Substitutions in a nanobody against methylated-DNA--protein-cysteine methyltransferase

The target is the DNA repair protein methylated-DNA--protein-cysteine methyltransferase: MNNAYCYETQIGKIVIVENGTSITQLCFGEDIPKDVTILETDLLKEANKELEEYFRGKREKFDLSFDPQGTEFQKKVWKALQEIPYGKTYSYKNVAVNIGNEKACRAVGMANNKNPIPIFIPCHRVIGANGSLVGYAGGLDVKEKLLKIEKENSKG

The starting nanobody is: QVQLVESGGALVQPGGSLRLSCAASGFTVRSYSMRWYRQAPGKEREWVAGIAYRIDFTSYEDSVKGRFTISRDDARNTVYLQMNSLKPEDTAVYYCAAARVDPEDPGKIIDYWGQGTQVTVSS

This is the structural model for those sequences.
């Protein structure tokens, strides 16, 4: 059974969803996905605690299990995003290089935009080749804030 | 001294199998995305398969999907290309390559290439 809970954060309200063992979604706003139970489980409490630590600049990596739903290609991209160092930003081409398929740049961008667990899976660390910010589910102001937190708190 | 050395290229009959090896020195294969390319006579070099930087994420060109498998052996610092159900169209020089984003300058791609190994599929 999927459980969800709404949390207040520095960037506004978010909803975190889990499936009993793993985080499956993070939604900006207070809209609860269909077919979930509203229940603050121990897993959701831990996810929110780690997120609070992240926003305070005290956490660079999350110690959580993620189970995002998508195509096989999307899941591979989302796993590769987790290898982008805290405080660094990559282009879509950089991600395509790192996954070993430079021809997939456009498909990487599409998968990045479909990330169901933003922040925890750091799609915000992907920017345009000229340094420009591109779309983000929580809005560009949220993306800018996340990048600023990471830049100000990175150790090198 | 960074070096990639391919081996295992041979003449094989259609339907046969062959395993290519790419031994790396001067860097750890898990620290780069590792790839195989091939170049048939009179054609441009084309990407065949890749395995991601640090994670076991593999990708394949459509014409080799289901027949070829890329793998990585961290203990031997070697990447393999297992080629099954070989066709005459697979005849080419096969190149091993490594690439990664420079973590100090993400706009810069660091890459290295091997010298290639010849695979010929004919009766």
């Amino acid at each position: 059974m999927n459980n969800a809970y709404c949390y207040e954060t520095q960037i506004g309200k978010i909803v975190i969803v889990e499936n009993g063992t793993s985080i499956t979604q993070l939604c900006f706003g207070e809209d609860i996905p269909k077919d979930v139970t509203i229940l603050e489980t121990d897993l959701l409490k831990e996810a929110n605690k780690e997120l609070e630590e992240y926003f305070r600049g005290k956490r660079e990596k999350f110690d959580l299990s993620f189970d995002p739903q998508g195509t096989e290609f999307q899941k591979k991209v989302w796993k590769a995003l987790q290898e982008i160092p805290y405080g660094k930003t990559y282009s879509y081409k950089n991600v395509a290089v790192n996954i070993g398929n430079e021809k997939a740049c456009r498909a990487v961008g599409m998968a990045n935009n479909k990330n169901p667990i933003p922040i925890f899976i750091p799609c915000h660390r992907v920017i345009g080749a000229n340094g420009s910010l591109v779309g983000y589910a929580g809005g560009l102001d949220v993306k800018e804030k996340l990048l600023k937190i990471e830049k100000e708190n990175s150790k090198g | 001294q960074v070096q990639l050395v391919e081996s295992g290229g041979a003449l094989v009959q259609p339907g046969g199998s062959l395993r290519l090896s790419c031994a790396a020195s001067g860097f750890t294969v898990r620290s780069y995305s590792m790839r195989w390319y091939r170049q048939a006579p009179g054609k441009e070099r084309e990407w065949v398969a890749g395995i991601a930087y640090r994670i076991d994420f593999t990708s394949y060109e459509d014409s080799v999907k289901g027949r070829f498998t890329i793998s990585r052996d961290d203990a031997r610092n070697t990447v393999y290309l297992q080629m099954n159900s070989l066709k005459p169209e697979d005849t080419a020089v096969y190149y091993c390559a490594a690439a990664r984003v420079d973590p100090e300058d993400p706009g810069k791609i660091i890459d290295y290439w091997g010298q290639g190994t010849q695979v010929t599929v004919s009766s």

The site on the target combines helical residues, including K76, E83, N94, V97, N98 and I99, with loops carrying P85, K88, Y90 and G100 through K103. The binder's CDR1 and nearby framework meet target V97 through E102, CDR2 lies over target I99 and K76, and CDR3 reaches target Y90 and N94. Numbering is sequential along each chain, with no antibody scheme.

However plausible they look, all structures and binding effects here are computed, not measured. Each mutant is made from, and compared with, the best design so far, which I call the template.

Grafting P103->E onto the starting template is predicted to loosen its grip on the target. This CDR3 proline only grazes target K88, and the mutant cannot be placed reliably. So light a contact explains little, though the ring may help shape the loop.

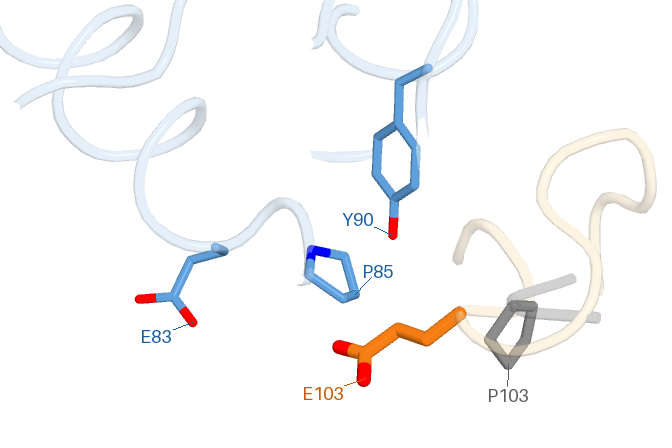
P103->E, with the old side chain in gray, the new one in orange, and target E83, P85 and Y90 in blue. Only one of the repeated predictions is pictured each time, with dashes for its possible hydrogen bonds; some don't hold up in repeat predictions, and the text doesn't count them.

A52->N in the binder is expected to lower affinity sharply. The CDR2 alanine rests against target I99, while the asparagine mutant has no trustworthy bound model. A larger, polar amide probably fits poorly against that hydrocarbon side chain.

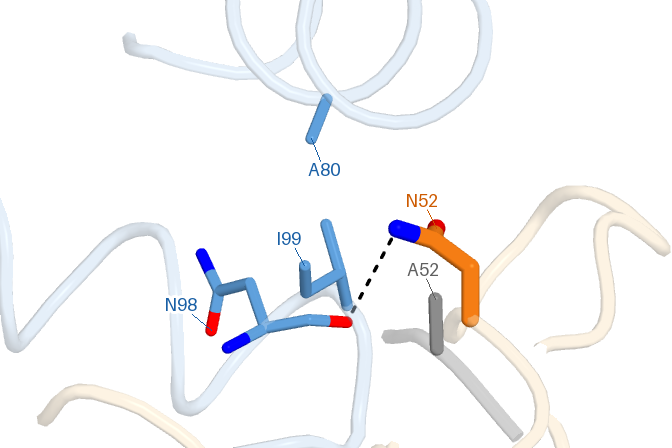
A52->N beside target A80, N98 and I99.

With A52->K applied, predicted binding is greatly reduced. No dependable pose emerges, but swapping the methyl group on target I99 for lysine would plausibly crowd the interface and bury a charge.

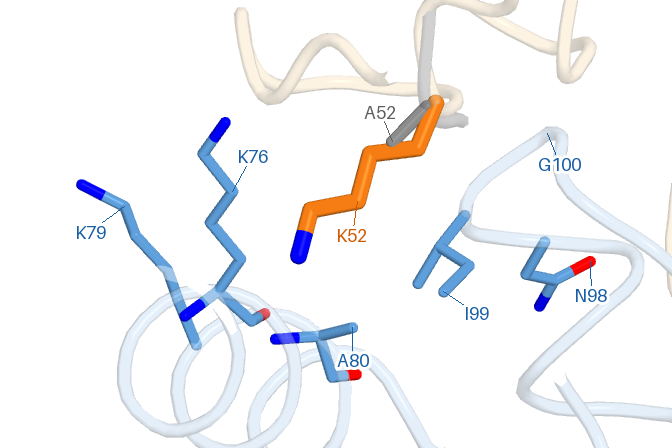
A52->K laid onto the template's pose, with target K76, K79, A80, N98, I99 and G100.

Following A52->W, the nanobody is predicted to bind far less tightly, and its placement is again uncertain. Tryptophan is hydrophobic enough to suit target I99, so size looks like the problem it shares with asparagine and lysine.

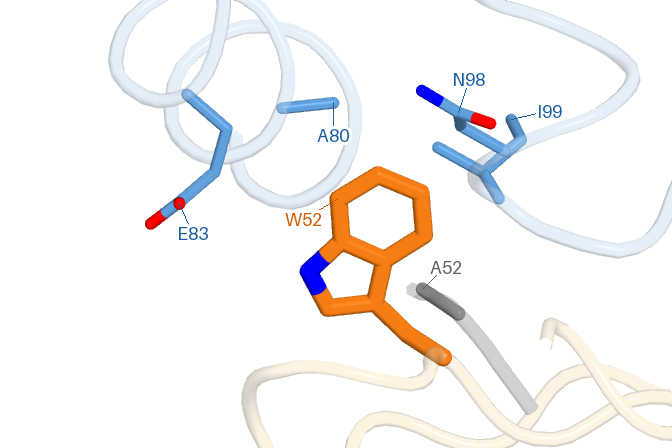
A52->W beside target A80, E83, N98 and I99.

In the models, the S33->A mutant seems to bind much more strongly, and it becomes the template. This CDR1 position keeps its packing against target N98 but gives up a hydrogen bond to the backbone of target V97. Elsewhere, binder V101 gains contact with target V97 and binder E104 forms a salt bridge with target K88, while binder W47 stops packing against target G100. Perhaps burying the hydroxyl costs more than its hydrogen bond repays.

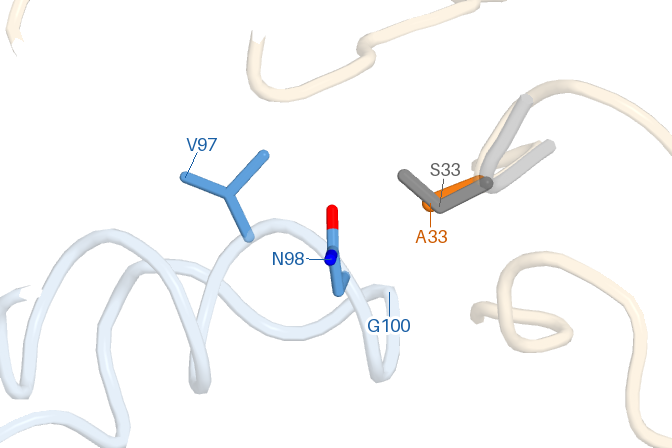
S33->A beside target V97, N98 and G100.

The computed affinity of the double mutant R35->H and P103->E comes out far behind the template's. In the template, binder R35 lies against target G100 and forms a salt bridge with target E102, while binder P103 skims target P85, K88 and Y90. The mutant has no reliable pose. A shorter, mostly neutral histidine would likely lose the salt bridge, but P103->E is unfavorable alone, so the blame cannot be divided.

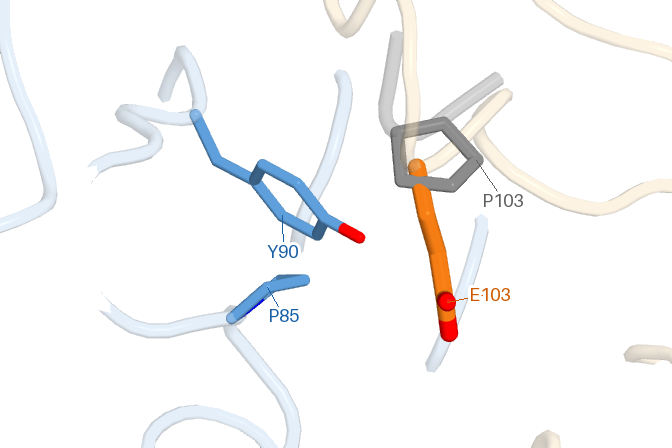
The double mutant's P103->E substitution, with target P85 and Y90.

Adding A33->V and R100->L to the template greatly loosens its modelled grip. Binder A33 sits against target N98, which binder R100 in CDR3 only brushes, and the new contacts cannot be assigned. Branched valine may be too bulky, or the arginine may support its loop, but neither change is tested alone.

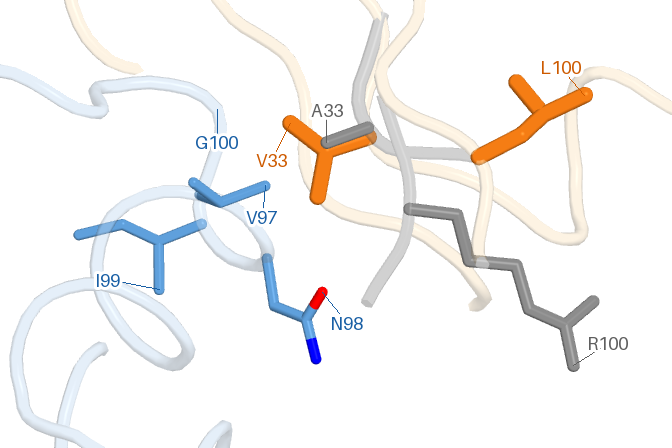
A33->V and R100->L laid onto the template's pose, with target V97, N98, I99 and G100.

P106->S is expected to lower affinity substantially. This CDR3 proline leans on target Y90 while its backbone hydrogen-bonds to target N94. Serine yields no convincing complex, possibly because it offers neither the ring's rigidity nor its nonpolar surface.

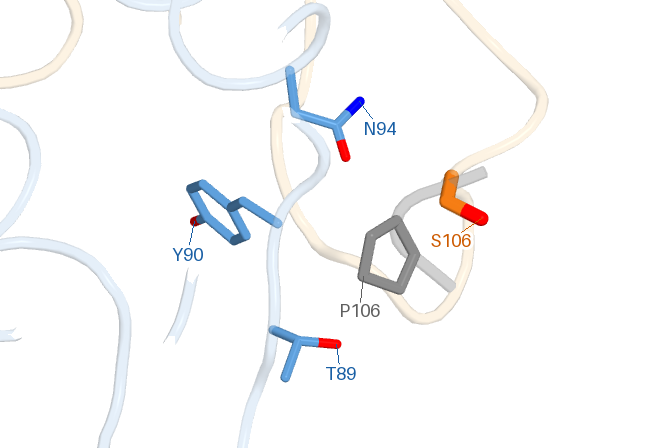
P106->S beside target T89, Y90 and N94.

With F57->S applied, predicted binding is enhanced, and the substitution joins S33->A in the template. The CDR2 phenylalanine touches target K76 and I99, whereas serine keeps only the lysine contact. Binder I55 shifts from target A80 to E83, binder P103 and I109 pick up target P85 and K93 respectively, and binder V101 loses its packing on target N98. Removing the bulky ring may let the loops settle better, since the local contacts alone do not explain the gain.

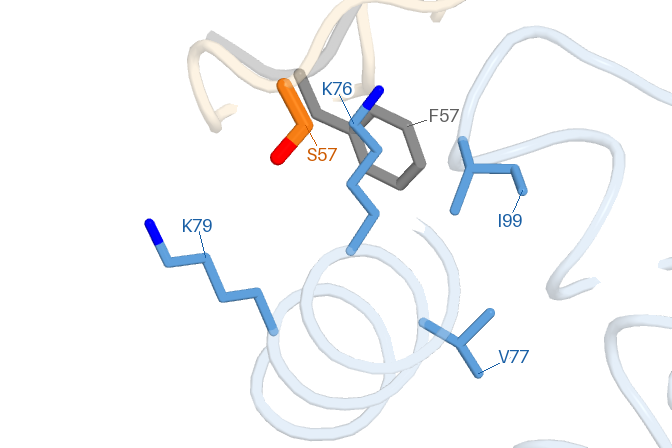
F57->S beside target K76, V77, K79 and I99.

Following Y53->R, the nanobody is expected to bind much less tightly. In the template, this CDR2 tyrosine lies against target E83 and N98 and shares a backbone-to-backbone hydrogen bond with the latter. Arginine keeps the interactions with target N98 and forms a salt bridge with target E83. Despite some gains elsewhere, binder I55, V101 and P103 lose packing on target E83, V97 and P85 respectively. Apparently a complementary charge cannot replace the tyrosine's fit.

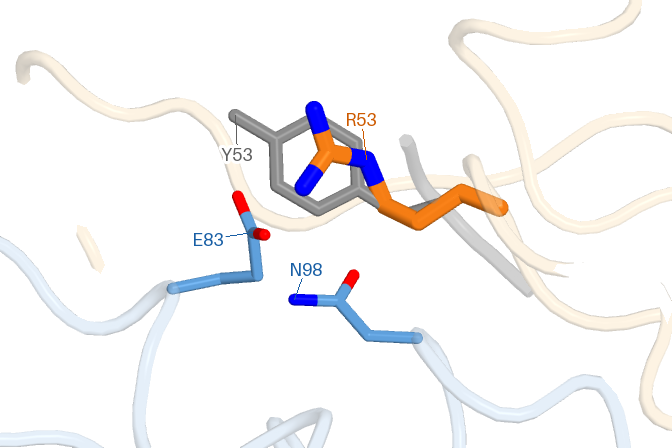
Y53->R beside target E83 and N98.

The P106->L mutant appears in the models to bind less strongly than the template. Leucine retains the contact with target Y90 and the backbone bond to target N94, but binder Y53, V101 and P103 slip off target E83, Y90 and P85 respectively. Together with the serine result, this suggests that proline holds CDR3 in a useful shape.

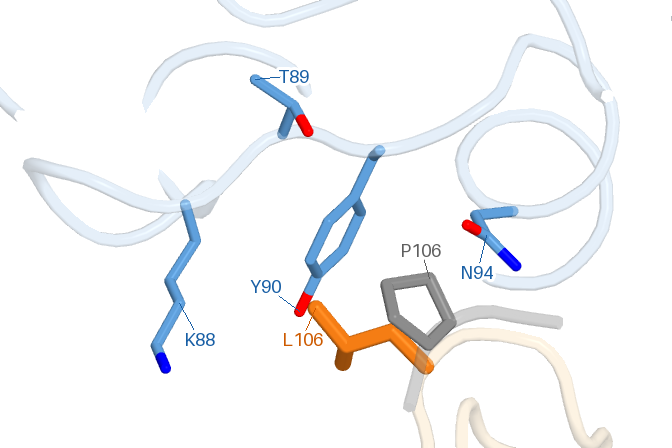
P106->L beside target K88, T89, Y90 and N94.

Set against the template, the Y53->W mutant comes out well behind in predicted affinity. Tryptophan reproduces the tyrosine's contacts with target E83 and N98, yet CDR3 loses packing from V101 and P103 as well as its salt bridge to target K88. The larger ring may nudge the whole binder out of position.

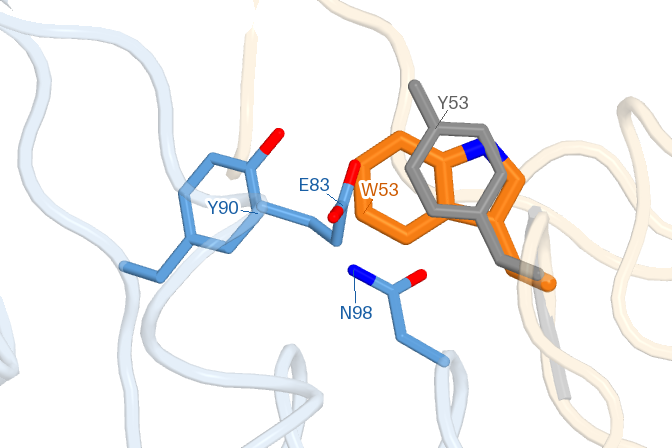
Y53->W beside target E83, Y90 and N98.

Y53->D is expected to cut affinity severely. The models settle on no credible pose. Aspartate would remove the ring that covers target E83 and N98, and its charge would probably repel that glutamate.

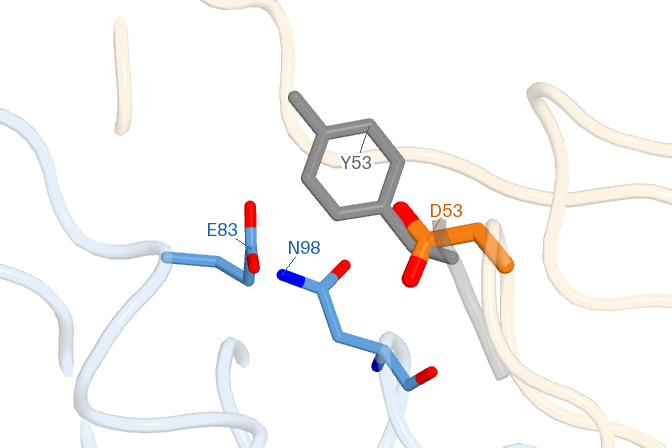
Y53->D beside target E83 and N98.

With S59->E and E104->D applied together, computed binding is enhanced, and both enter the template. Binder S59 in CDR2 hardly reaches the target, whereas glutamate forms a salt bridge with target K76, hydrogen-bonds to target N101 and packs against target F73 and N101. Binder D104 preserves the salt bridge to target K88, and binder I55 regains target A80. The new contacts point toward position 59, but neither substitution is isolated.

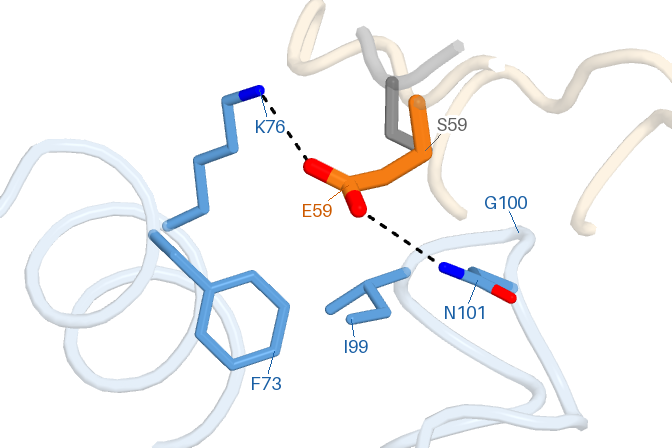
S59->E beside target F73, K76, I99, G100 and N101.

Following A52->G and Y53->K, the nanobody is predicted to hold the target far less tightly. Glycine loses the packing on target I99, and lysine keeps the interactions with target N98 but not target E83. Binder R54, I55 and V101 also shed contacts. Either substitution could contribute.

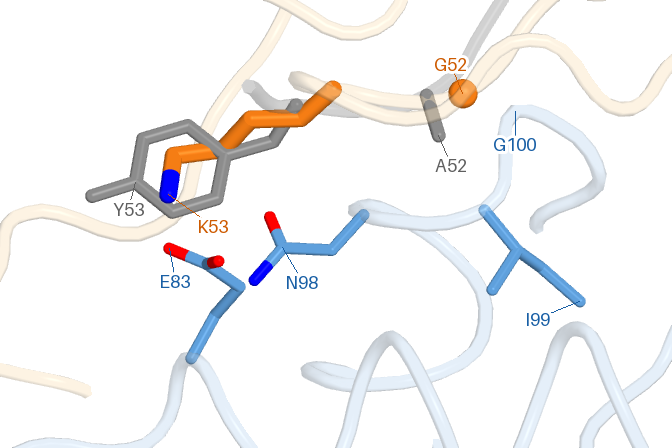
A52->G and Y53->K beside target E83, N98, I99 and G100.

On its own, A52->G seems to give weaker modelled binding than the template. Without the methyl group, this position only skims target N98, I99 and G100. The drop is smaller than the double mutant's, implying that Y53->K adds its own penalty. Position 52 apparently has room for a methyl group and benefits from filling it.

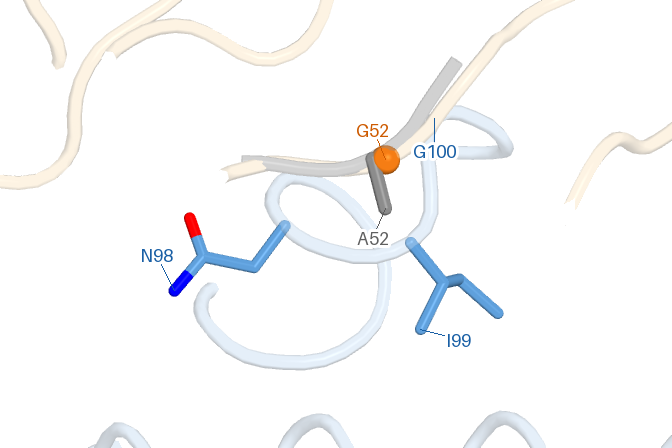
A52->G beside target N98, I99 and G100.

The predicted affinity of the E59->L mutant comes out about even, so the template keeps glutamate. Leucine gives up the salt bridge to target K76 and the contacts with target N101, but packs against target F73 and I99, while binder R54 loses packing on target E83. Hydrophobic contact plausibly makes up for the lost polar bonds.

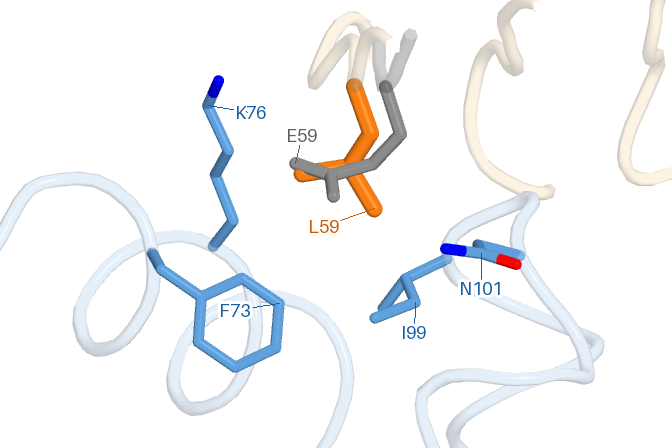
E59->L beside target F73, K76, I99 and N101.

The best design of the series carries S33->A, F57->S, S59->E and E104->D, and has a confidently modelled interface with far better predicted binding than the start: QVQLVESGGALVQPGGSLRLSCAASGFTVRSYAMRWYRQAPGKEREWVAGIAYRIDSTEYEDSVKGRFTISRDDARNTVYLQMNSLKPEDTAVYYCAAARVDPDDPGKIIDYWGQGTQVTVSS

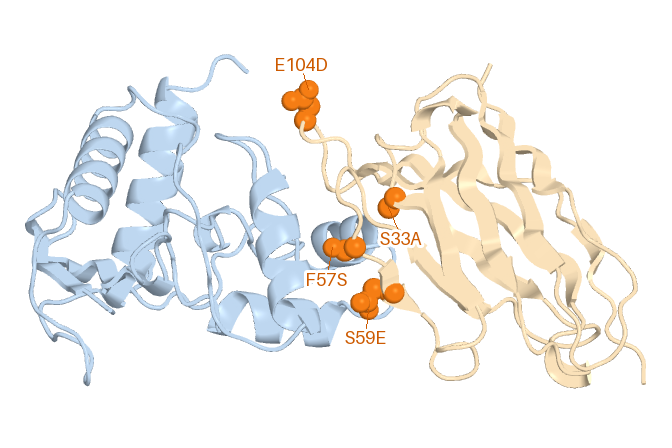
The final complex, with the target in pale blue, the binder in pale orange, and side chains that differ from the start as orange spheres.

For this target, the predictions favor a close fit around its N98 and I99. That means alanine at binder positions 33 and 52, tyrosine at 53 against target E83 and N98, and serine over phenylalanine at 57. They also favor keeping the CDR3 prolines, P103 and P106, next to target P85 and Y90.

Around that core, the best model pairs binder R35, R54, E59 and D104 with target E102, E83, K76 and K88 respectively, although leucine serves about as well at 59. Binder Y37, W47, I55, V101 and I109 add contacts but are never varied. The predictions argue against enlarging or removing the methyl group of binder A52, swapping binder Y53 for a charged residue or a bigger ring, and replacing either proline.